Researcher: The target is an EF-hand domain-containing protein from Endopterygota.

Target sequence: MMLRRAFSMFDSTKSGRIEKEKVRTILNTLGHTFDDHELDIMLKAEDTDGSGVLNFDSFFRVASHFQEEDAEALQKELKEAFRLYDKDEKGYIPTSCLREILHALDDQITPDQLDGMIAEIDTDGSGTVDFDEFMEMMTGD

Starting binder: SSSSERRVLRHYFREYFLLPLEKRKELEKAKTEKEREEIRKEYKKKLKKVLRSMFEFLREIRRARQ

Folding the sequences together gives this model.
Amino acid sequence: MMLRRAFSMFDSTKSGRIEKEKVRTILNTLGHTFDDHELDIMLKAEDTDGSGVLNFDSFFRVASHFQEEDAEALQKELKEAFRLYDKDEKGYIPTSCLREILHALDDQITPDQLDGMIAEIDTDGSGTVDFDEFMEMMTGD
Amino acid sequence: SSSSERRVLRHYFREYFLLPLEKRKELEKAKTEKEREEIRKEYKKKLKKVLRSMFEFLREIRRARQ
């Protein structure tokens, strides 16, 4: 709700897009603290077409990263999400299953890119991601 | 990688894994097949964007290591 209002205030032409430089101003106006380097890499990552503007979806994704999180609600949602991938309730997801999902979403991802994404998830090289590893990865505790 | 890079990657993984759950919840609210088709198209676009943004981020990390 508050992020929608903030976006609308800075989208004065009602184009549905704001300059990515405005995100810093919005975060400062909302009183959020943020790491400048961290914000910069997220803005670059979201500006995939190099246009210098972000729609609300991209803005929200960046801004929500710096908002205070409800850890209890997040854990509940992540548990539900894990069940979508662990249909047999074995308590783990094979990294091969994750690889298939990522490739199906964007068939232009190279094997090297997929390996890099998998390596960031499967830090011990087990070939599976159990629920505890999934939660550790997702919550950082 | 730096702690900033790890935090950003975590955020994108959260988005990636939570979007199918959001889509399911939106589909449950829909009353017509037309609404369901619009939701499917919208979430397909959202998921593609998250993945592309994550890909660009990983590419930047690899370049910095070269």

Modeller: All the structures and binding effects here come from computation, not measurement.

Researcher: What does R to W at position 24 of the binder do?

Modeller: The design is predicted to bind more weakly. R24, in the binder's first helix, only grazes the target's L84. With tryptophan there is no reliable pose, and that faint original contact doesn't explain the loss.

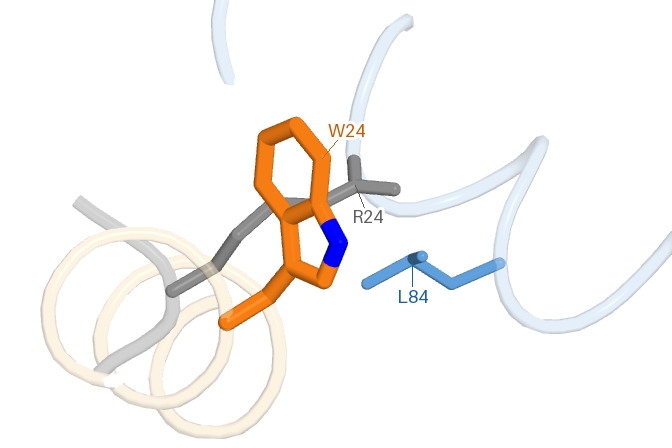
R to W at position 24 beside the target's L84, with the old side chain gray, the new one orange and target residues blue. Only one of the repeated predictions is pictured each time, with dashes for its possible hydrogen bonds; the discussion ignores those that don't recur across predictions.

Researcher: What about R to S at position 7, F to Y at 13 and E to Q at 15?

Modeller: Predicted binding is weaker, and the pose is uncertain. In the parent, R7 and E15 form salt bridges with the target's E38 and R61, while F13 rests against its I121 and M138. The swaps remove two charges and bring a hydroxyl to a greasy patch; any of them could be responsible.

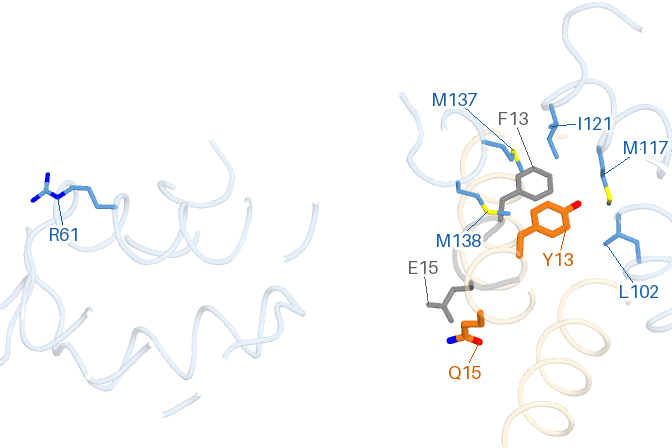
F to Y at 13 and E to Q at 15, with the target's R61, I121 and M138.

Researcher: And R to Q at position 24 with R to A at 62?

Modeller: This pair is also expected to bind more weakly, with no dependable pose. R24 just brushes the target's L84, and R62, in the second helix, skims its D112, Q113 and G116. Such light contacts offer no clear cause.

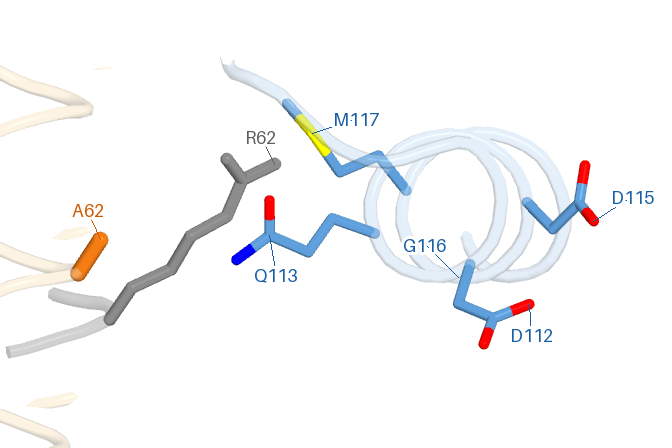
R to A at 62, near the target's D112, Q113 and G116.

Researcher: R to V at position 14?

Modeller: It is predicted to bind more weakly, and its placement is unclear. R14 makes a salt bridge with the target's E69, lies against L74 and M138, and hydrogen-bonds to the M138 backbone. Valine probably lacks both the reach and the polar tip for those jobs.

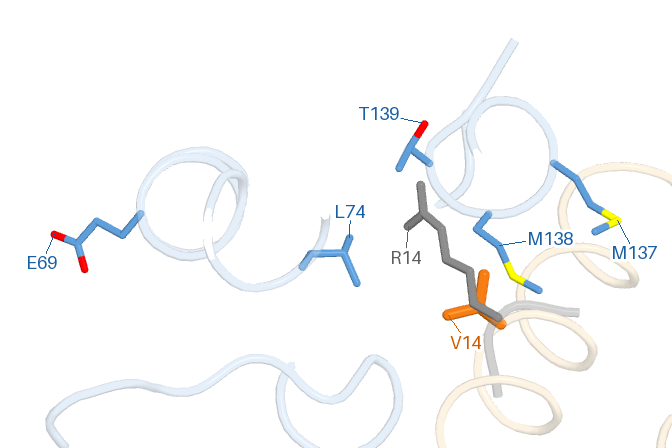
R to V at 14, with the target's E69, L74 and M138.

Researcher: How does Y to A at position 16 fare?

Modeller: Predicted binding is about the same, so the parent stays. Y16 lies against the target's I101, L102 and L105, whereas alanine holds no lasting contact. The binder's F13 picks up the target's M117, and its L21 picks up L84, which may compensate.

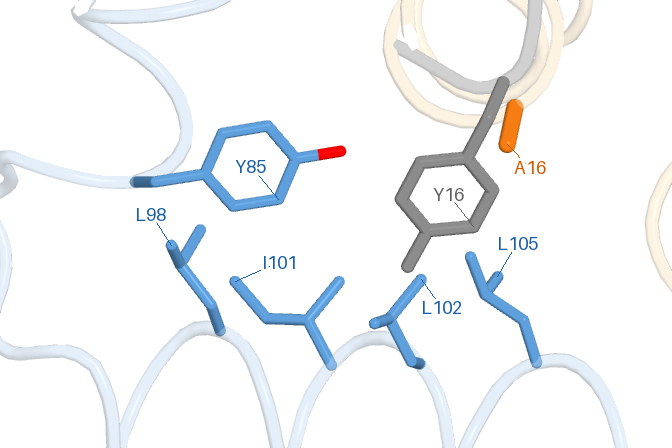
Y to A at 16, with the target's I101, L102 and L105.

Researcher: What of H to F at position 11 with K to Q at 49?

Modeller: This design is predicted to bind much more tightly and becomes the parent. H11 touches the target's M42 and H65 and hydrogen-bonds to its R61 backbone. F11 gives up that bond but nestles against M42, R61, S64 and H65, suggesting that a nonpolar ring suits the site. K49 bonds to the target's E46 and T48, while Q49 only grazes N55, D57 and R61. The binder's S4 gains a hydrogen bond to the target's E38, and its E15 loses the R61 salt bridge. Neither swap can take sole credit.

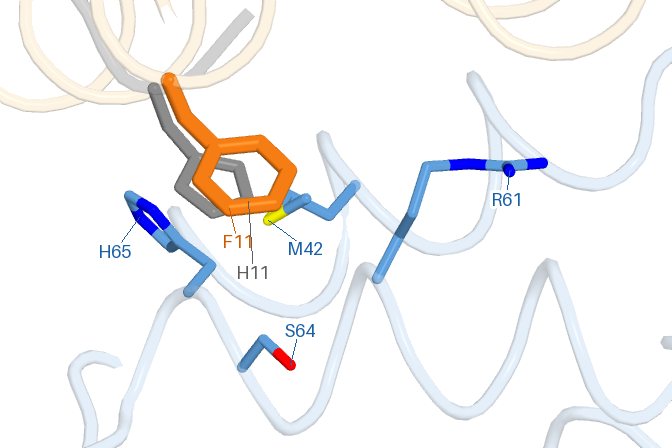
H to F at 11, among the target's M42, R61, S64 and H65.

Researcher: Y to W at position 12?

Modeller: Much weaker binding is predicted, without a trustworthy pose. Y12 sits against the target's M42, A45 and E46 and hydrogen-bonds to E46. Tryptophan lacks the hydroxyl and may be too broad for the space.

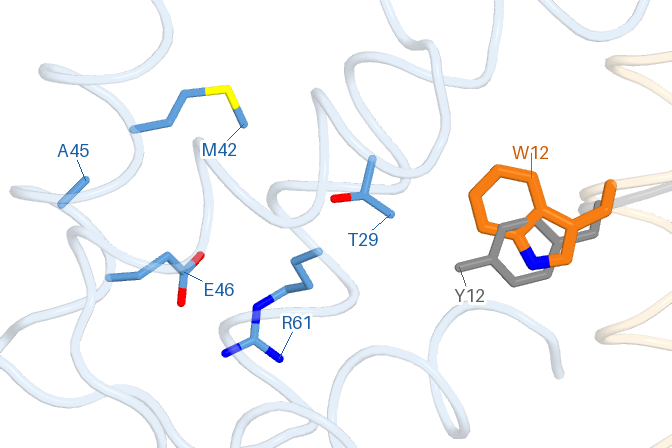
Y to W at 12, with the target's M42, A45 and E46.

Researcher: How about F to L at position 17 and P to A at 20?

Modeller: The design is expected to bind far more weakly, and no clear pose emerges. F17 fills a hydrophobic pocket made by the target's Y85, L98, F134 and M138; P20 only brushes L84 and Y85. Leucine might underfill the pocket, though replacing proline could also reshape the helix.

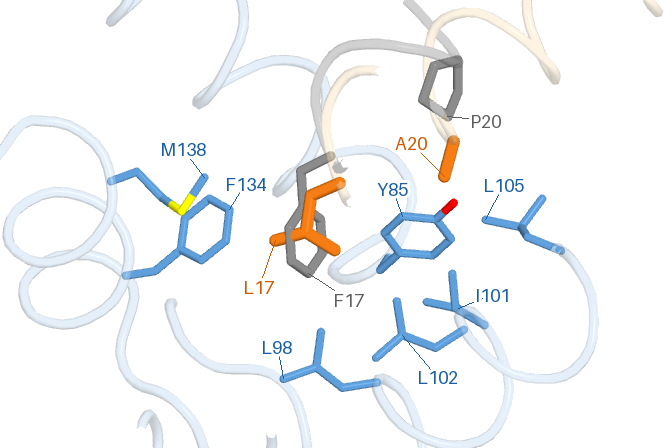
F to L at 17 and P to A at 20, with the target's Y85, L98, F134 and M138.

Researcher: R to P at position 14, plus F to L at 55?

Modeller: Predicted binding is much weaker, with the pose unresolved. Proline cannot supply R14's bonds to the target's E69 and M138, and it tends to disrupt helices. F55 scarcely reaches the target's I109, so position 14 is the likelier cause.

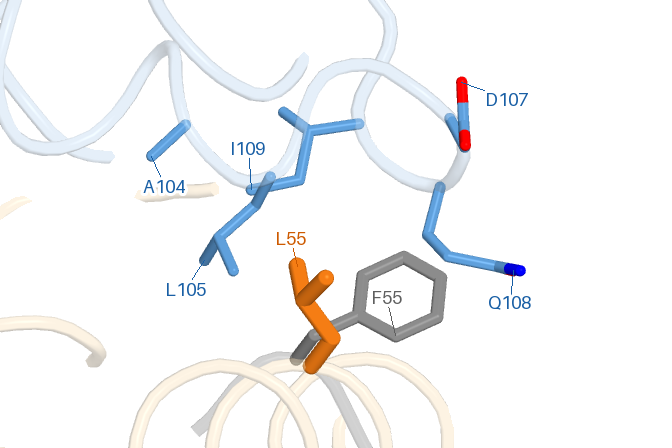
F to L at 55 near the target's I109, with the variant laid onto the earlier design's pose.

Researcher: And K to R at position 25 with F to L at 55?

Modeller: Binding is predicted to be essentially unchanged, and neither swap is kept. K25 pairs with the target's E80, and R25 pairs with both E77 and E80. Position 55 trades a glancing contact with the target's I109 for one with D106. An extra salt bridge evidently doesn't guarantee a gain.

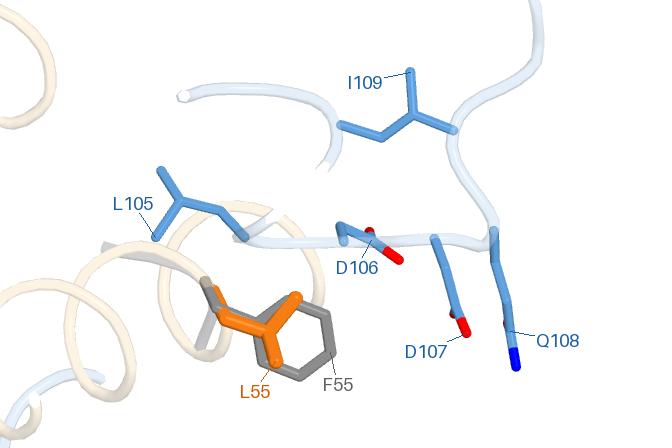
F to L at 55, with the target's D106 and I109.

Researcher: What about K to R at position 25, F to L at 57 and E to Q at 60?

Modeller: This one is predicted to bind more tightly, and all three swaps carry forward. R25 again bridges the target's E77 and E80. F57 rests on the target's I41, whereas L57 only skims I41 and A45. E60 has no stable partner, but Q60 lies against the target's K44. Since R25 brought no net gain in the previous pairing, the other swaps may matter, though none is isolated.

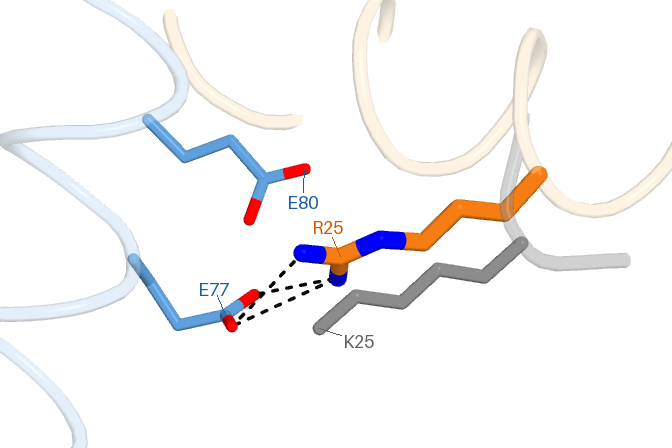
K to R at 25, with the target's E77 and E80.

Researcher: R to L at position 14, R to V at 24 and L to W at 58?

Modeller: Together they give far weaker predicted binding and no settled pose. Leucine cannot replace R14's bonds to the target's E69 and M138, consistent with the earlier losses there. But valine also shortens the side chain touching the target's L84, and tryptophan adds bulk beside its G116, M117 and E120.

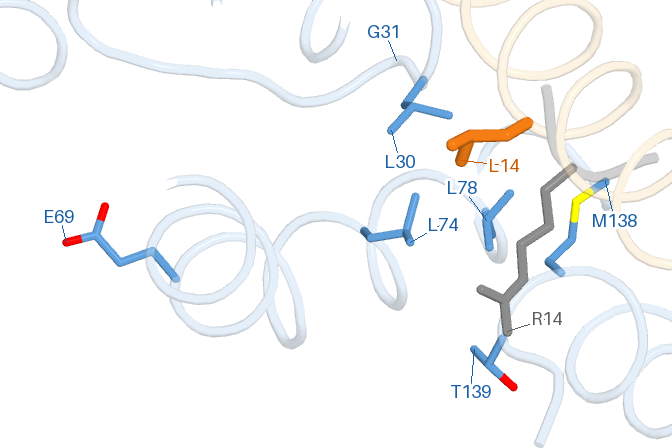
R to L at 14, with the target's E69, L74 and M138.

Researcher: How do F to Y at position 11, S to A at 53 and F to L at 55 do?

Modeller: The design is predicted to bind much more weakly. Y11 keeps F11's neighbors and adds a hydrogen bond to the target's R61 backbone. A53 loses serine's hydrogen bond to the target's E46 and touches A45 instead. L55 adds the target's I109 and M117 to its Q113 contact. Burying a hydroxyl or losing the E46 bond might be costly, but the contacts don't account for so large a drop.

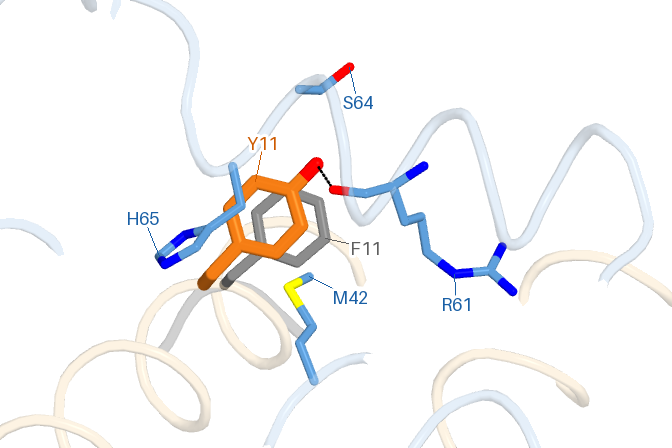
F to Y at 11, among the target's M42, R61, S64 and H65.

Researcher: R to K at position 6?

Modeller: No real change in binding is predicted, so R6 stays. Neither side chain holds on to the target, and the positive charge is preserved.

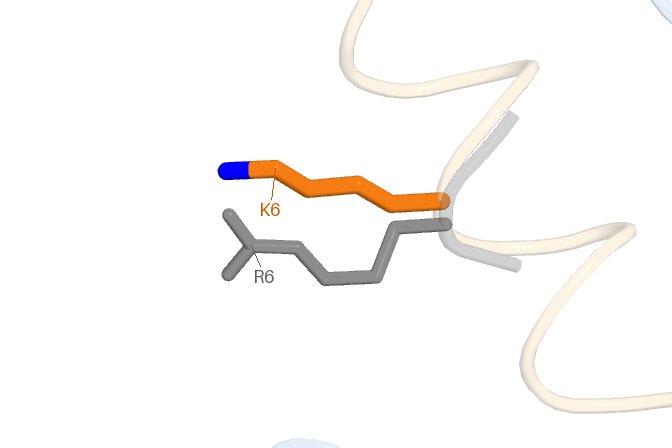
R to K at 6, with no target residue close enough to draw.

Researcher: R to I at position 10 with R to Y at 25?

Modeller: That design is expected to bind more weakly. R10 hydrogen-bonds to the backbone of the target's M137 and lies along M137 to T139; isoleucine keeps only M138. Y25 replaces salt bridges to the target's E77 and E80 with a hydrogen bond to E80. Either loss of polar contact could contribute.

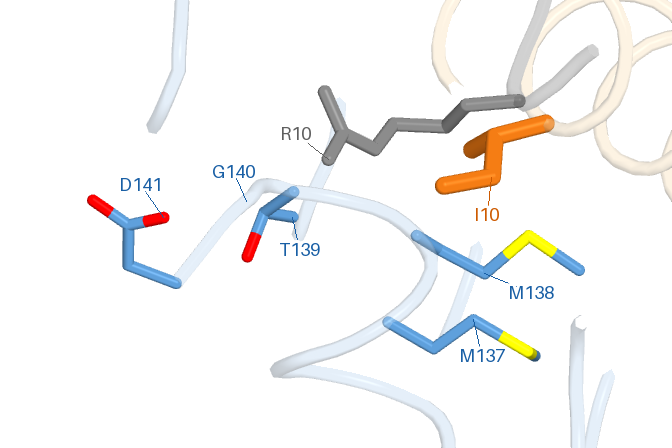
R to I at 10, with the target's M137, M138 and T139.

Researcher: F to G at position 17?

Modeller: Predicted binding becomes far weaker, with no credible pose. In this parent, F17 sits among the target's A81, Y85, F134 and M138. Glycine presumably empties that pocket and loosens the helix. Alongside the leucine design, this suggests the site needs a large hydrophobic side chain.

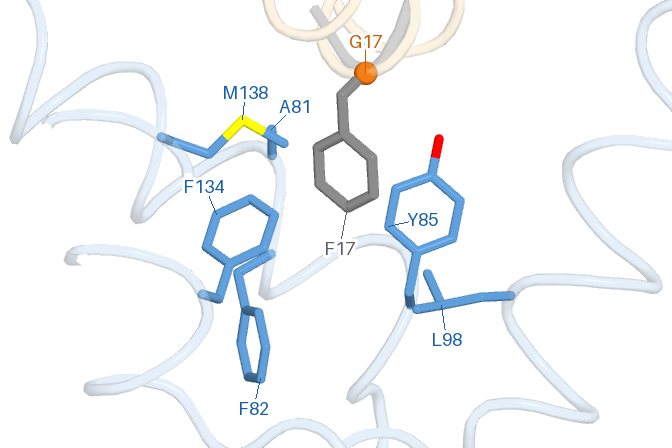
F to G at 17 near the target's A81, Y85, F134 and M138, with the variant laid onto the earlier design's pose.

Researcher: And Y to F at position 16?

Modeller: It is predicted to bind more tightly and takes over as the parent. Y16 here touches the target's L102, while F16 reaches M117 too. The binder's L9 and F17 also gain contacts with the target's M137 and I121, respectively. The greasy surface may welcome the ring but not its hydroxyl, which could explain why alanine, lacking both, broke even earlier.

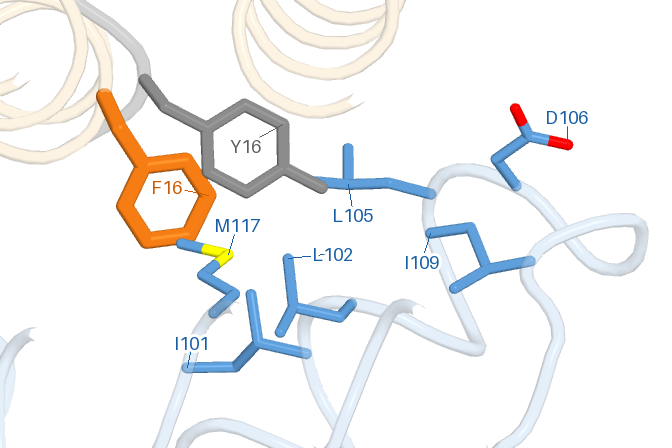
Y to F at 16, with the target's L102 and M117.

Researcher: What about R to Q at position 10, F to W at 13 and E to N at 56?

Modeller: Predicted binding stays about level, and the parent is retained. Q10 keeps R10's hydrogen bond to the target's M137 backbone and adds bonds to M138 and G140. W13 holds the target's M117, I121 and M138 but loses E120 and M137. Where E56 rests on the target's A45, N56 adds bonds to the K44 and A45 backbone. Gains and losses may cancel.

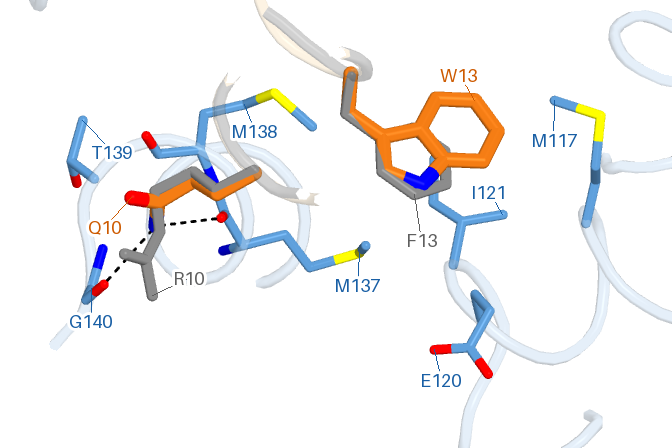
F to W at 13 and R to Q at 10, with the target's M117, I121, M137, M138 and G140.

Researcher: Which design is best overall?

Modeller: The current parent, predicted to bind much more tightly than the start, with a confidently modelled interface. It carries F11, F16, R25, Q49, L57 and Q60.

Final binder: SSSSERRVLRFYFREFFLLPLEKRRELEKAKTEKEREEIRKEYKKKLKQVLRSMFELLRQIRRARQ

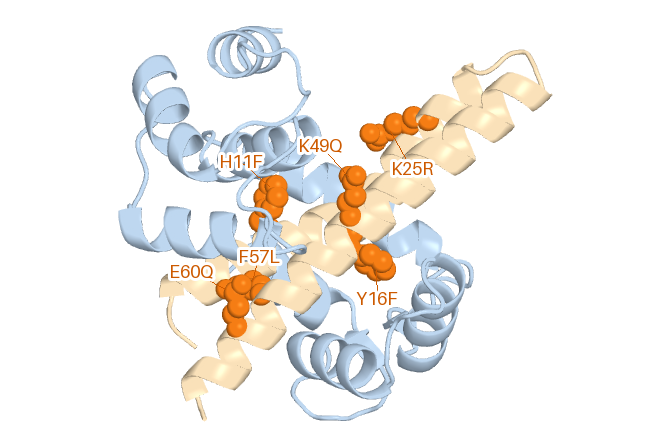
The whole final complex, with the target pale blue, the binder pale orange and side chains that differ from the start as orange spheres.

Researcher: So what does this target want from a binder?

Modeller: The predictions favor a first helix rich in aromatic side chains: F11 against the target's M42 and H65, Y12 bonding to E46, F13 on I121 and M138, F16 on L102 and M117, and F17 in the pocket around Y85 and F134. They also favor R14 reaching the target's E69 and, less certainly, a hydrogen-bond donor at 10 and positive charge at 25. On the second helix, the binder's L51, M54, F55 and L58 cover the target's M117, while S53 bonds to E46.

They argue against shrinking F17, replacing R14 with a nonpolar residue, or putting tryptophan at 12 or 24. Hydroxyls on the rings at 11, 13 and 16 also look unfavorable, although only position 16 shows this in isolation.